# Shaping an antibody against a YozE SAM-like domain

The target was a YozE SAM-like domain-containing protein from Sphingomonadaceae, possibly just one domain of it.

Target sequence: MQPENDNGDSFGTWLLSQQDHEGWIGALAKAAKSDRRFPRAGDPDAVRKHLSEAQAEGDMFEAVDDAENLWINR

Starting antibody Fv: VH: QVQLVESGGGVVQPGRSLRLSCAASGFRFSKSNMHWVRQAPGKGLEWVAVISFDGKEKYSVDSVKGRFTISRDNSKNTLFLQMNSLRAEDTAVYYCAKKLITPEEFSNRFVWGQGTTVTVSS VL: QSVLTQPPSVSAAPGQKVTISCSGSSSDLENGYWSWYQQLPGTAPKLLIYDVNKRPSGIPDRFSGSKSGTSTTLGITGLQTGDEADYYCGTSDLLSAYLVFGGGTKLTVL

Here is the predicted structure of the unmutated complex.
Amino acid sequence: MQPENDNGDSFGTWLLSQQDHEGWIGALAKAAKSDRRFPRAGDPDAVRKHLSEAQAEGDMFEAVDDAENLWINR
Amino acid sequence: QVQLVESGGGVVQPGRSLRLSCAASGFRFSKSNMHWVRQAPGKGLEWVAVISFDGKEKYSVDSVKGRFTISRDNSKNTLFLQMNSLRAEDTAVYYCAKKLITPEEFSNRFVWGQGTTVTVSS
Amino acid sequence: QSVLTQPPSVSAAPGQKVTISCSGSSSDLENGYWSWYQQLPGTAPKLLIYDVNKRPSGIPDRFSGSKSGTSTTLGITGLQTGDEADYYCGTSDLLSAYLVFGGGTKLTVL
């Protein structure tokens, strides 16, 4: 079963729609939009794996944690 | 304010060891990748090594592989460079550095301290 | 280690324009984000240009940057004697931890 939120959005797709969110979530969404390898259909762990392979700063991983909490709760 | 204060430099003979330290404040050290950069007298900047924010990944320039080891202690906000088998060509000012990013400006800006001087001479 | 090539020196008179080039040889550098640093005598290097063409607060608009492929250019117009310094290019990916620097260019204002 592919993990989706209550609106049927994968985490990757939902995150790309958060570019106007303040703080690190918005920054992550903007960076992801310009990243052709970003896992758009991925769950939070797929996004974390992508960030690890890109050697992202720890602030990005914290942004994923915060974004996951928002995504689950809509 | 980001502050990076390097220490541990000195004058040593070839073949000896030194350990450099960098005391960090004004940012979340445990969330930042950390770098060492050096500048030999009259020469340009040379990147030396990087360690990931969690310490799991380390990389260094080929000329120091096997001799220098980068490490960190996140509980003390301190970055280290263990320099073994020092050579005259390692003579340089050594800078502790980090990428400066903010949610508003997702850029590749680097900041560094004032440096600590290592002189390797016989 | 990667190599960025800069001319060792350039010179121009006060009021003139100068450009300083920086080129790489690796295709990995084509997508890099380029920076320029100014190092005045006896000081640590200072960020002058980041992300190819952006200026930090306090850097006058007579300093400019541009990029073409694996090459970048620093432009300085209205040269002043206080611009006499060493200039370094550098590059890295937006998310990558790796840094590459050029060898530096000494600017002399005559």

The site spanned two largely helical stretches of the target. One included W24, A27 and A31; the other ran from L51 through the Q55–A56–E57 loop to a helix bearing D59, M60, F61 and E62.

All structures and binding outcomes here were computed, not measured. Antibody residues are marked heavy or light, and numbering is sequential along each chain. The starting design served as the first running best.

## Heavy position 33 and the target's central loop

Design 1 changed N to Y at heavy position 33 and L to I at light position 95. In the model, it behaved as a compromised binder. Heavy N33 had hydrogen-bonded to the backbone of target Q55 and, through its own backbone, to target E57, while light L95 had rested against target A54. No reliable pose emerged, so the cause stayed unclear.

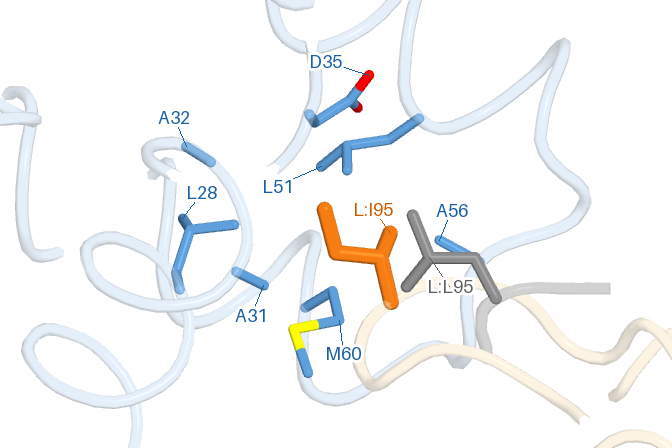
L to I at light position 95 (old side chain gray, new orange), with target residues including A31, L51 and M60 in blue. The close-ups each come from a single predicted structure, whose polar contacts are dashed; a bond that most other predictions lack is treated as absent in the text.

Design 2 changed N to L at heavy position 33 and A to N at light position 97. Once these changes were made, the predicted interaction was undermined. Heavy L33 lay against the target loop and kept the backbone bond to E57, but its nonpolar side chain could not bond to Q55. Heavy Y59 also lost its hydrogen bond to target Q55, and light 97 stayed peripheral. The missing polar contacts probably contributed.

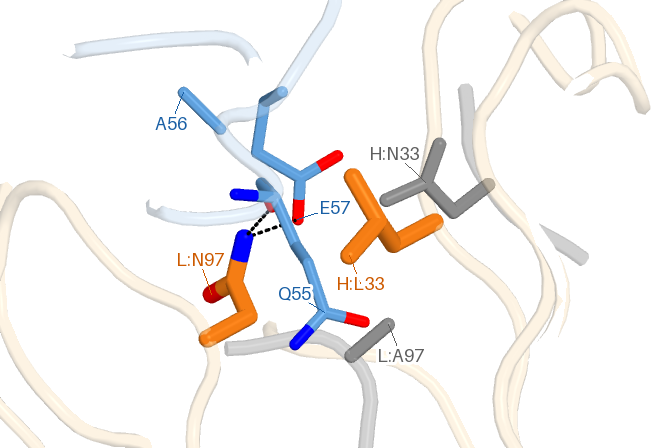
N to L at heavy position 33 and A to N at light position 97, with target Q55, A56 and E57.

Design 3 made three heavy changes: N to F at position 33, F to L at 53 and P to L at 103. If tested, it was expected to come out far behind the running best. Heavy F53 had covered target E57, G58 and F61, and heavy P103 had sat against target G23 and W24. Both stretches were thus affected at once, but without a dependable pose no single change could be blamed.

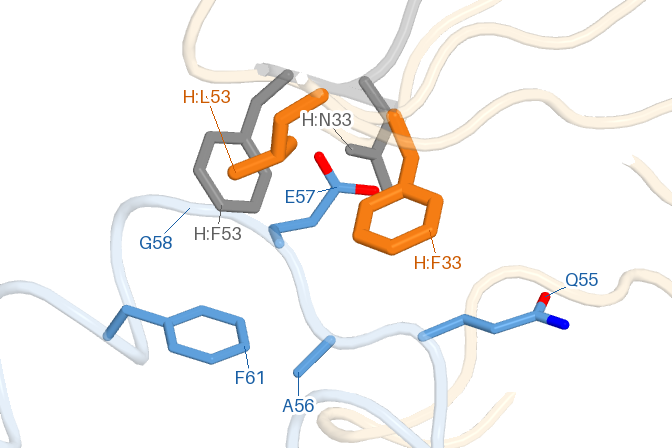
N to F at heavy position 33 and F to L at heavy 53, with target Q55 through G58 and F61.

Design 4 changed N to D at heavy position 33, K to D at heavy 99 and P to N at heavy 103. Afterwards, the predicted affinity was lower. The antibody adopted a different pose, with both aspartates forming salt bridges to target R36 and heavy N103 only grazing target S34. Both acids replaced residues near target E57, so charge repulsion may have disfavored the original arrangement.

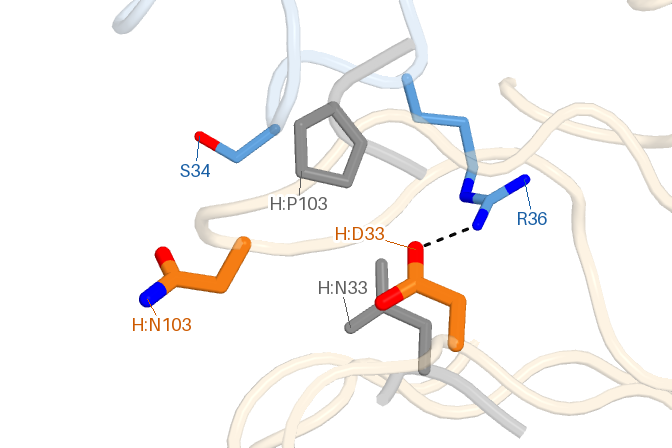
N to D at heavy position 33 and P to N at heavy 103, with target S34 and R36 and the old binder laid onto the new pose.

Design 5 changed N to F at heavy position 33 and Y to V at heavy 59. According to the prediction, it bound worse than the running best. Heavy F33 packed along the loop, and the short heavy V59 hardly reached target Q55. Both original side chains had hydrogen-bonded to that glutamine, and packing apparently did not compensate.

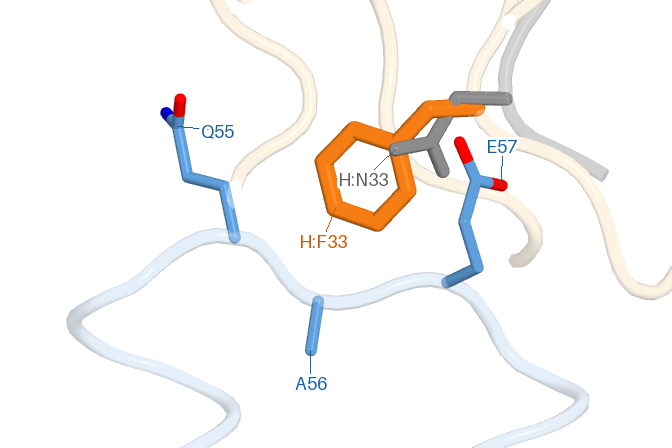
N to F at heavy position 33, with target Q55, A56 and E57.

Design 6 changed R to K at heavy position 28, N to H at heavy 33 and F to Y at heavy 53. This variant was modelled as a poorer binder. Heavy R28 had formed salt bridges with target D59 and E62, while the other two had flanked target E57. The changes looked chemically mild, but the new pose was too uncertain to explain the result.

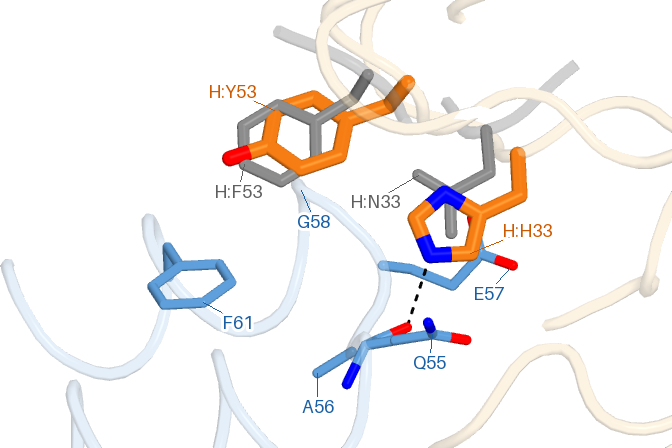
N to H at heavy position 33 and F to Y at heavy 53, with target Q55 through G58 and F61.

## The helical faces around target W24 and F61

Design 7 changed R to Q at heavy position 28, I to L at heavy 101 and Y to F at light 98. With these made, the computed interaction was weakened. Heavy L101 still met target W24 and E57, and light 98 gave up only a glancing contact. Neutral heavy Q28, however, lost both salt bridges, a plausible cost alongside the lost bond from heavy Y59 to target Q55.

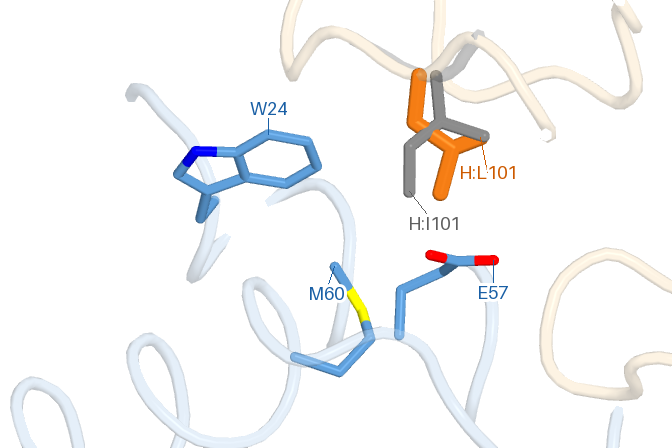
I to L at heavy position 101, with target W24, E57 and M60.

Design 8 changed Y to L at heavy position 59 and F to V at heavy 106. In a test, it was expected to finish about level with the running best, which stayed in place. Heavy L59 touched target Q55 without a hydrogen bond. Heavy F106 had reached target W24, A27, A31 and M60, whereas valine reached only A27. Gains elsewhere, including a backbone bond from light A97 to target A54, may have offset these losses.

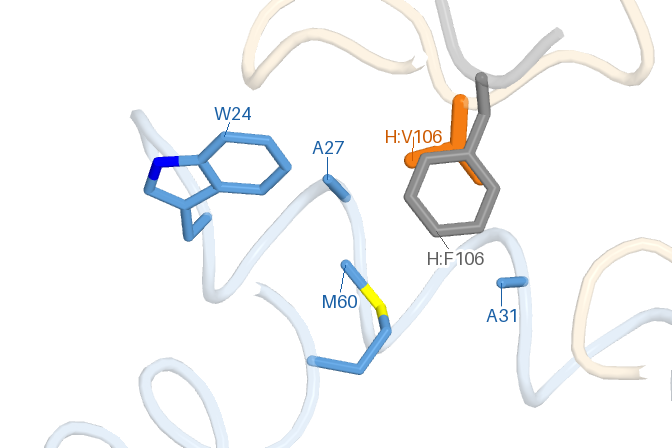
F to V at heavy position 106, with target W24, A27, A31 and M60.

Design 9 changed K to T at heavy position 31, F to D at heavy 53 and S to A at light 96. After these changes, the modelled affinity was far lower. Heavy K31 and F53 had both pressed against target G58, whereas light S96 had scarcely met the target. No trustworthy pose was found, though replacing an aromatic ring with an acid beside target E57 was a likely liability.

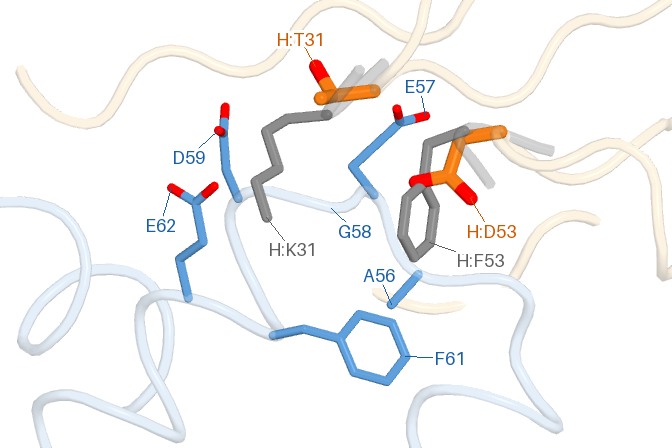
K to T at heavy position 31 and F to D at heavy 53, with target residues including E57, G58, F61 and E62.

Design 10 changed F to T at heavy position 53 and P to L at heavy 103. The prediction had it binding far worse than the running best. Its pose was also unresolved. Threonine offered much less surface than the ring that had covered target G58 and F61, although its effect could not be separated from losing the proline beside target W24.

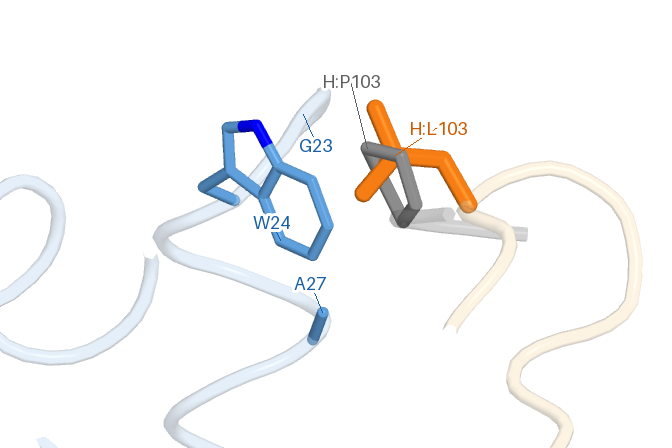
P to L at heavy position 103, with target G23, W24 and A27.

## Around target Q55, E57 and A31

Design 11 changed S to T at heavy position 52 and L to I at light 94. It behaved in the model as an improved binder and became the running best. Neither old residue had made a steady contact. Now heavy T52 packed against target Q55, light I94 met target A31, and light L95 gained target M60. Both new side chains branch close to the backbone, which may have helped fill small gaps.

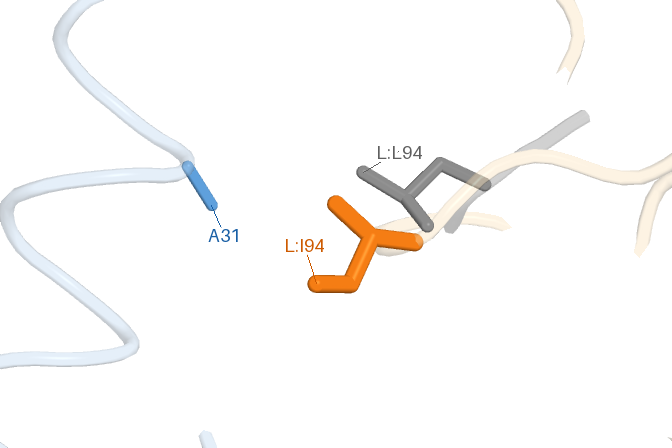
L to I at light position 94, with target A31.

Design 12 changed E to Q at heavy position 57 and I to R at heavy 101. Once both were made, the predicted interaction was strengthened, and they were carried forward. Heavy Q57 turned a faint contact into a hydrogen bond to the backbone of target S52. Heavy R101 traded packing against target W24 for a salt bridge with target E57. Removing an acid and adding a base plausibly suited this acidic stretch.

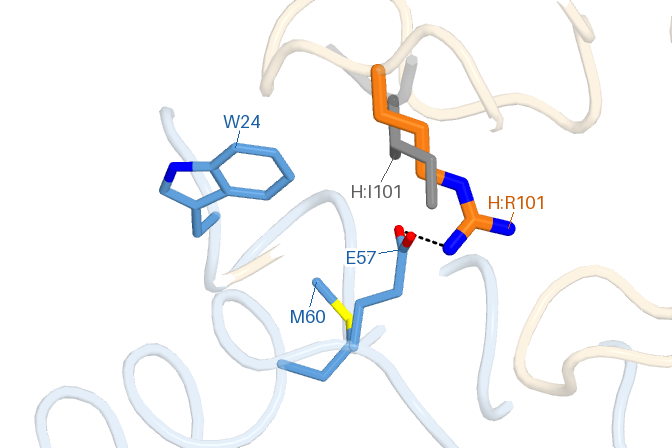
I to R at heavy position 101, with target W24, E57 and M60.

Design 13 changed R to H at heavy position 28, P to L at heavy 103 and L to V at light 95. If tested, it was expected to trail the running best. Heavy L103 retained the proline's partners, but heavy H28 lost both salt bridges. Light L95 had by now nestled among target A31, D35, L51 and M60, while the shorter valine reached only A56. Either loss could have mattered.

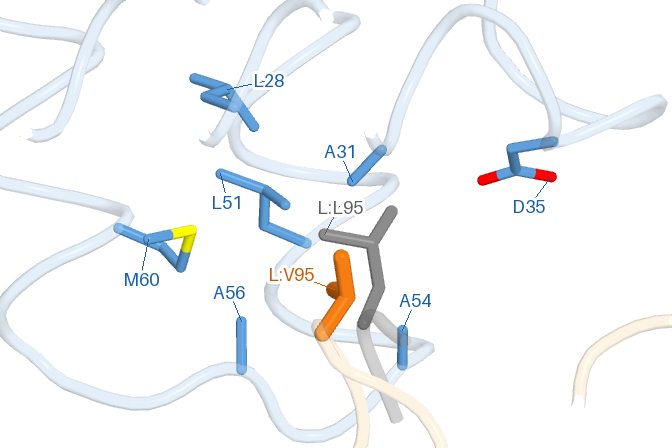
L to V at light position 95, with target residues including A31, D35, L51, A56 and M60.

## The heavy CDR3 loop and its surroundings

Design 14 changed T to N at heavy position 102, N to D at light 53 and Y to N at light 98. Afterwards, the computed affinity was higher, making this the running best. Heavy 102 still only brushed target W24, and neither light position held a steady contact. Heavy F106 gained target K30 but lost W24 and M60, and heavy R28 lost target D59. The contacts did not explain the gain.

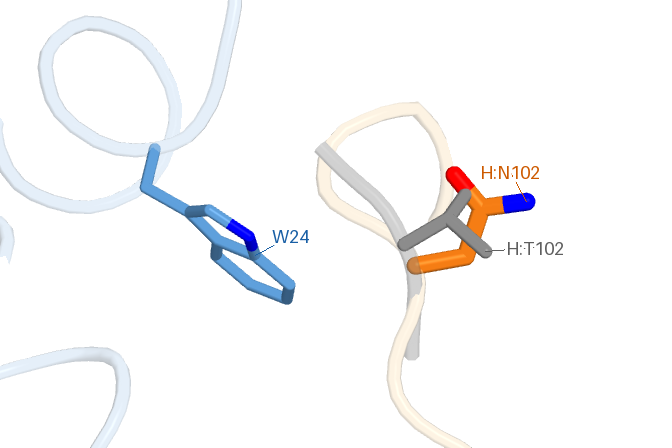
T to N at heavy position 102, with target W24.

Design 15 changed R to K at heavy position 28, N to I at heavy 102 and P to N at heavy 103. By the prediction, it bound far worse than the running best. Despite its charge, heavy K28 lost the salt bridge to target E62, perhaps for lack of arginine's reach. Heavy I102 made no lasting contact, and heavy N103 merely skimmed target W24, where proline had packed against both G23 and W24.

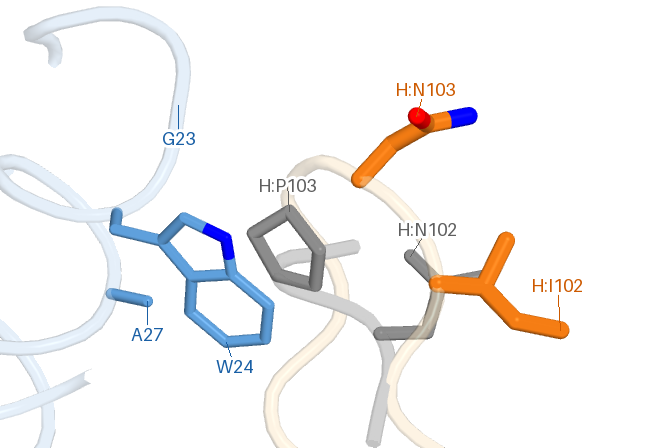
P to N at heavy position 103 and N to I at heavy 102, with target G23, W24 and A27.

Design 16 changed R to Y at heavy position 101, F to L at heavy 106 and S to N at light 96. This variant behaved as a weaker binder in the calculation. Heavy L106 and light N96 kept their predecessors' contacts. Heavy Y101 packed against target W24 and E57, as arginine had in the running best, but lacked its salt bridges to target E57 and D59, a possible cost in this setting.

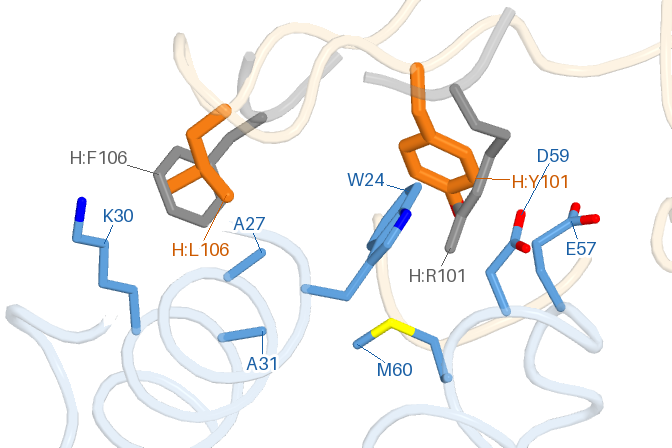
R to Y at heavy position 101 and F to L at heavy 106, with target residues including W24, A27, K30, E57 and D59.

Design 17 changed R to I at heavy position 101, N to L at heavy 108 and V to G at light 52. With these in place, the modelled interaction was strengthened, and all were kept. The restored heavy I101 touched only target W24, and the other two positions made no steady contact before or after. Elsewhere, heavy R28 regained target D59, heavy K99 met target E57, and heavy E104 bonded to the backbone of target G23. Arginine's salt bridges were therefore dispensable here, perhaps because the loop settled differently.

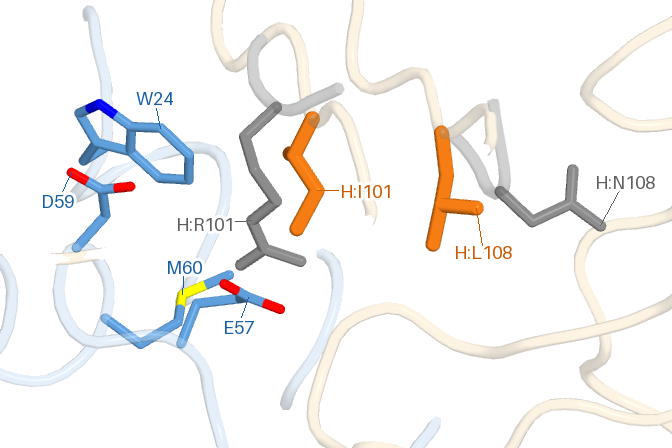
R to I at heavy position 101 and N to L at heavy 108, with target W24, E57, D59 and M60.

## The whole interface

Design 17 was the overall best, predicted to bind far better than the start, with a confidently modelled interface. Its new residues were heavy T52, Q57, N102 and L108, and light G52, D53, I94 and N98.

Final sequence: VH: QVQLVESGGGVVQPGRSLRLSCAASGFRFSKSNMHWVRQAPGKGLEWVAVITFDGKQKYSVDSVKGRFTISRDNSKNTLFLQMNSLRAEDTAVYYCAKKLINPEEFSLRFVWGQGTTVTVSS VL: QSVLTQPPSVSAAPGQKVTISCSGSSSDLENGYWSWYQQLPGTAPKLLIYDGDKRPSGIPDRFSGSKSGTSTTLGITGLQTGDEADYYCGTSDILSANLVFGGGTKLTVL

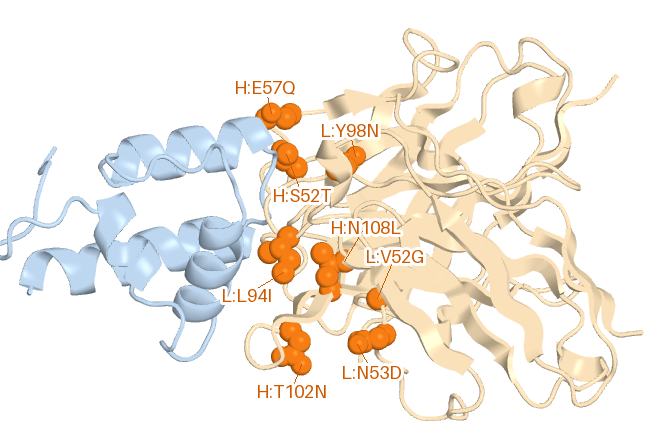
The final complex, with the target pale blue, the binder pale orange and side chains that differ from the start as orange spheres.

The predictions favored a small, neutral hydrogen-bonding residue, heavy N33, against the target's Q55–E57 loop, with heavy T52 and Q57 also engaging target Q55. On the adjoining acidic helix, they favored arginine at heavy 28 for target D59 and E62, and phenylalanine at heavy 53 over target G58 and F61. Nonpolar side chains suited the remaining surface: heavy P103 against target G23 and W24, light I94 against target A31, and light L95 reaching target M60.

Heavy 101 accommodated isoleucine or arginine depending on the accompanying changes, and heavy 59 and 106 together tolerated smaller aliphatic residues. The changes to avoid were bulky or acidic residues at heavy 33 and replacements of heavy R28, F53 or P103 or light L95. Every design with one of these was predicted to bind worse, although each change came with others, so its individual cost remained an inference.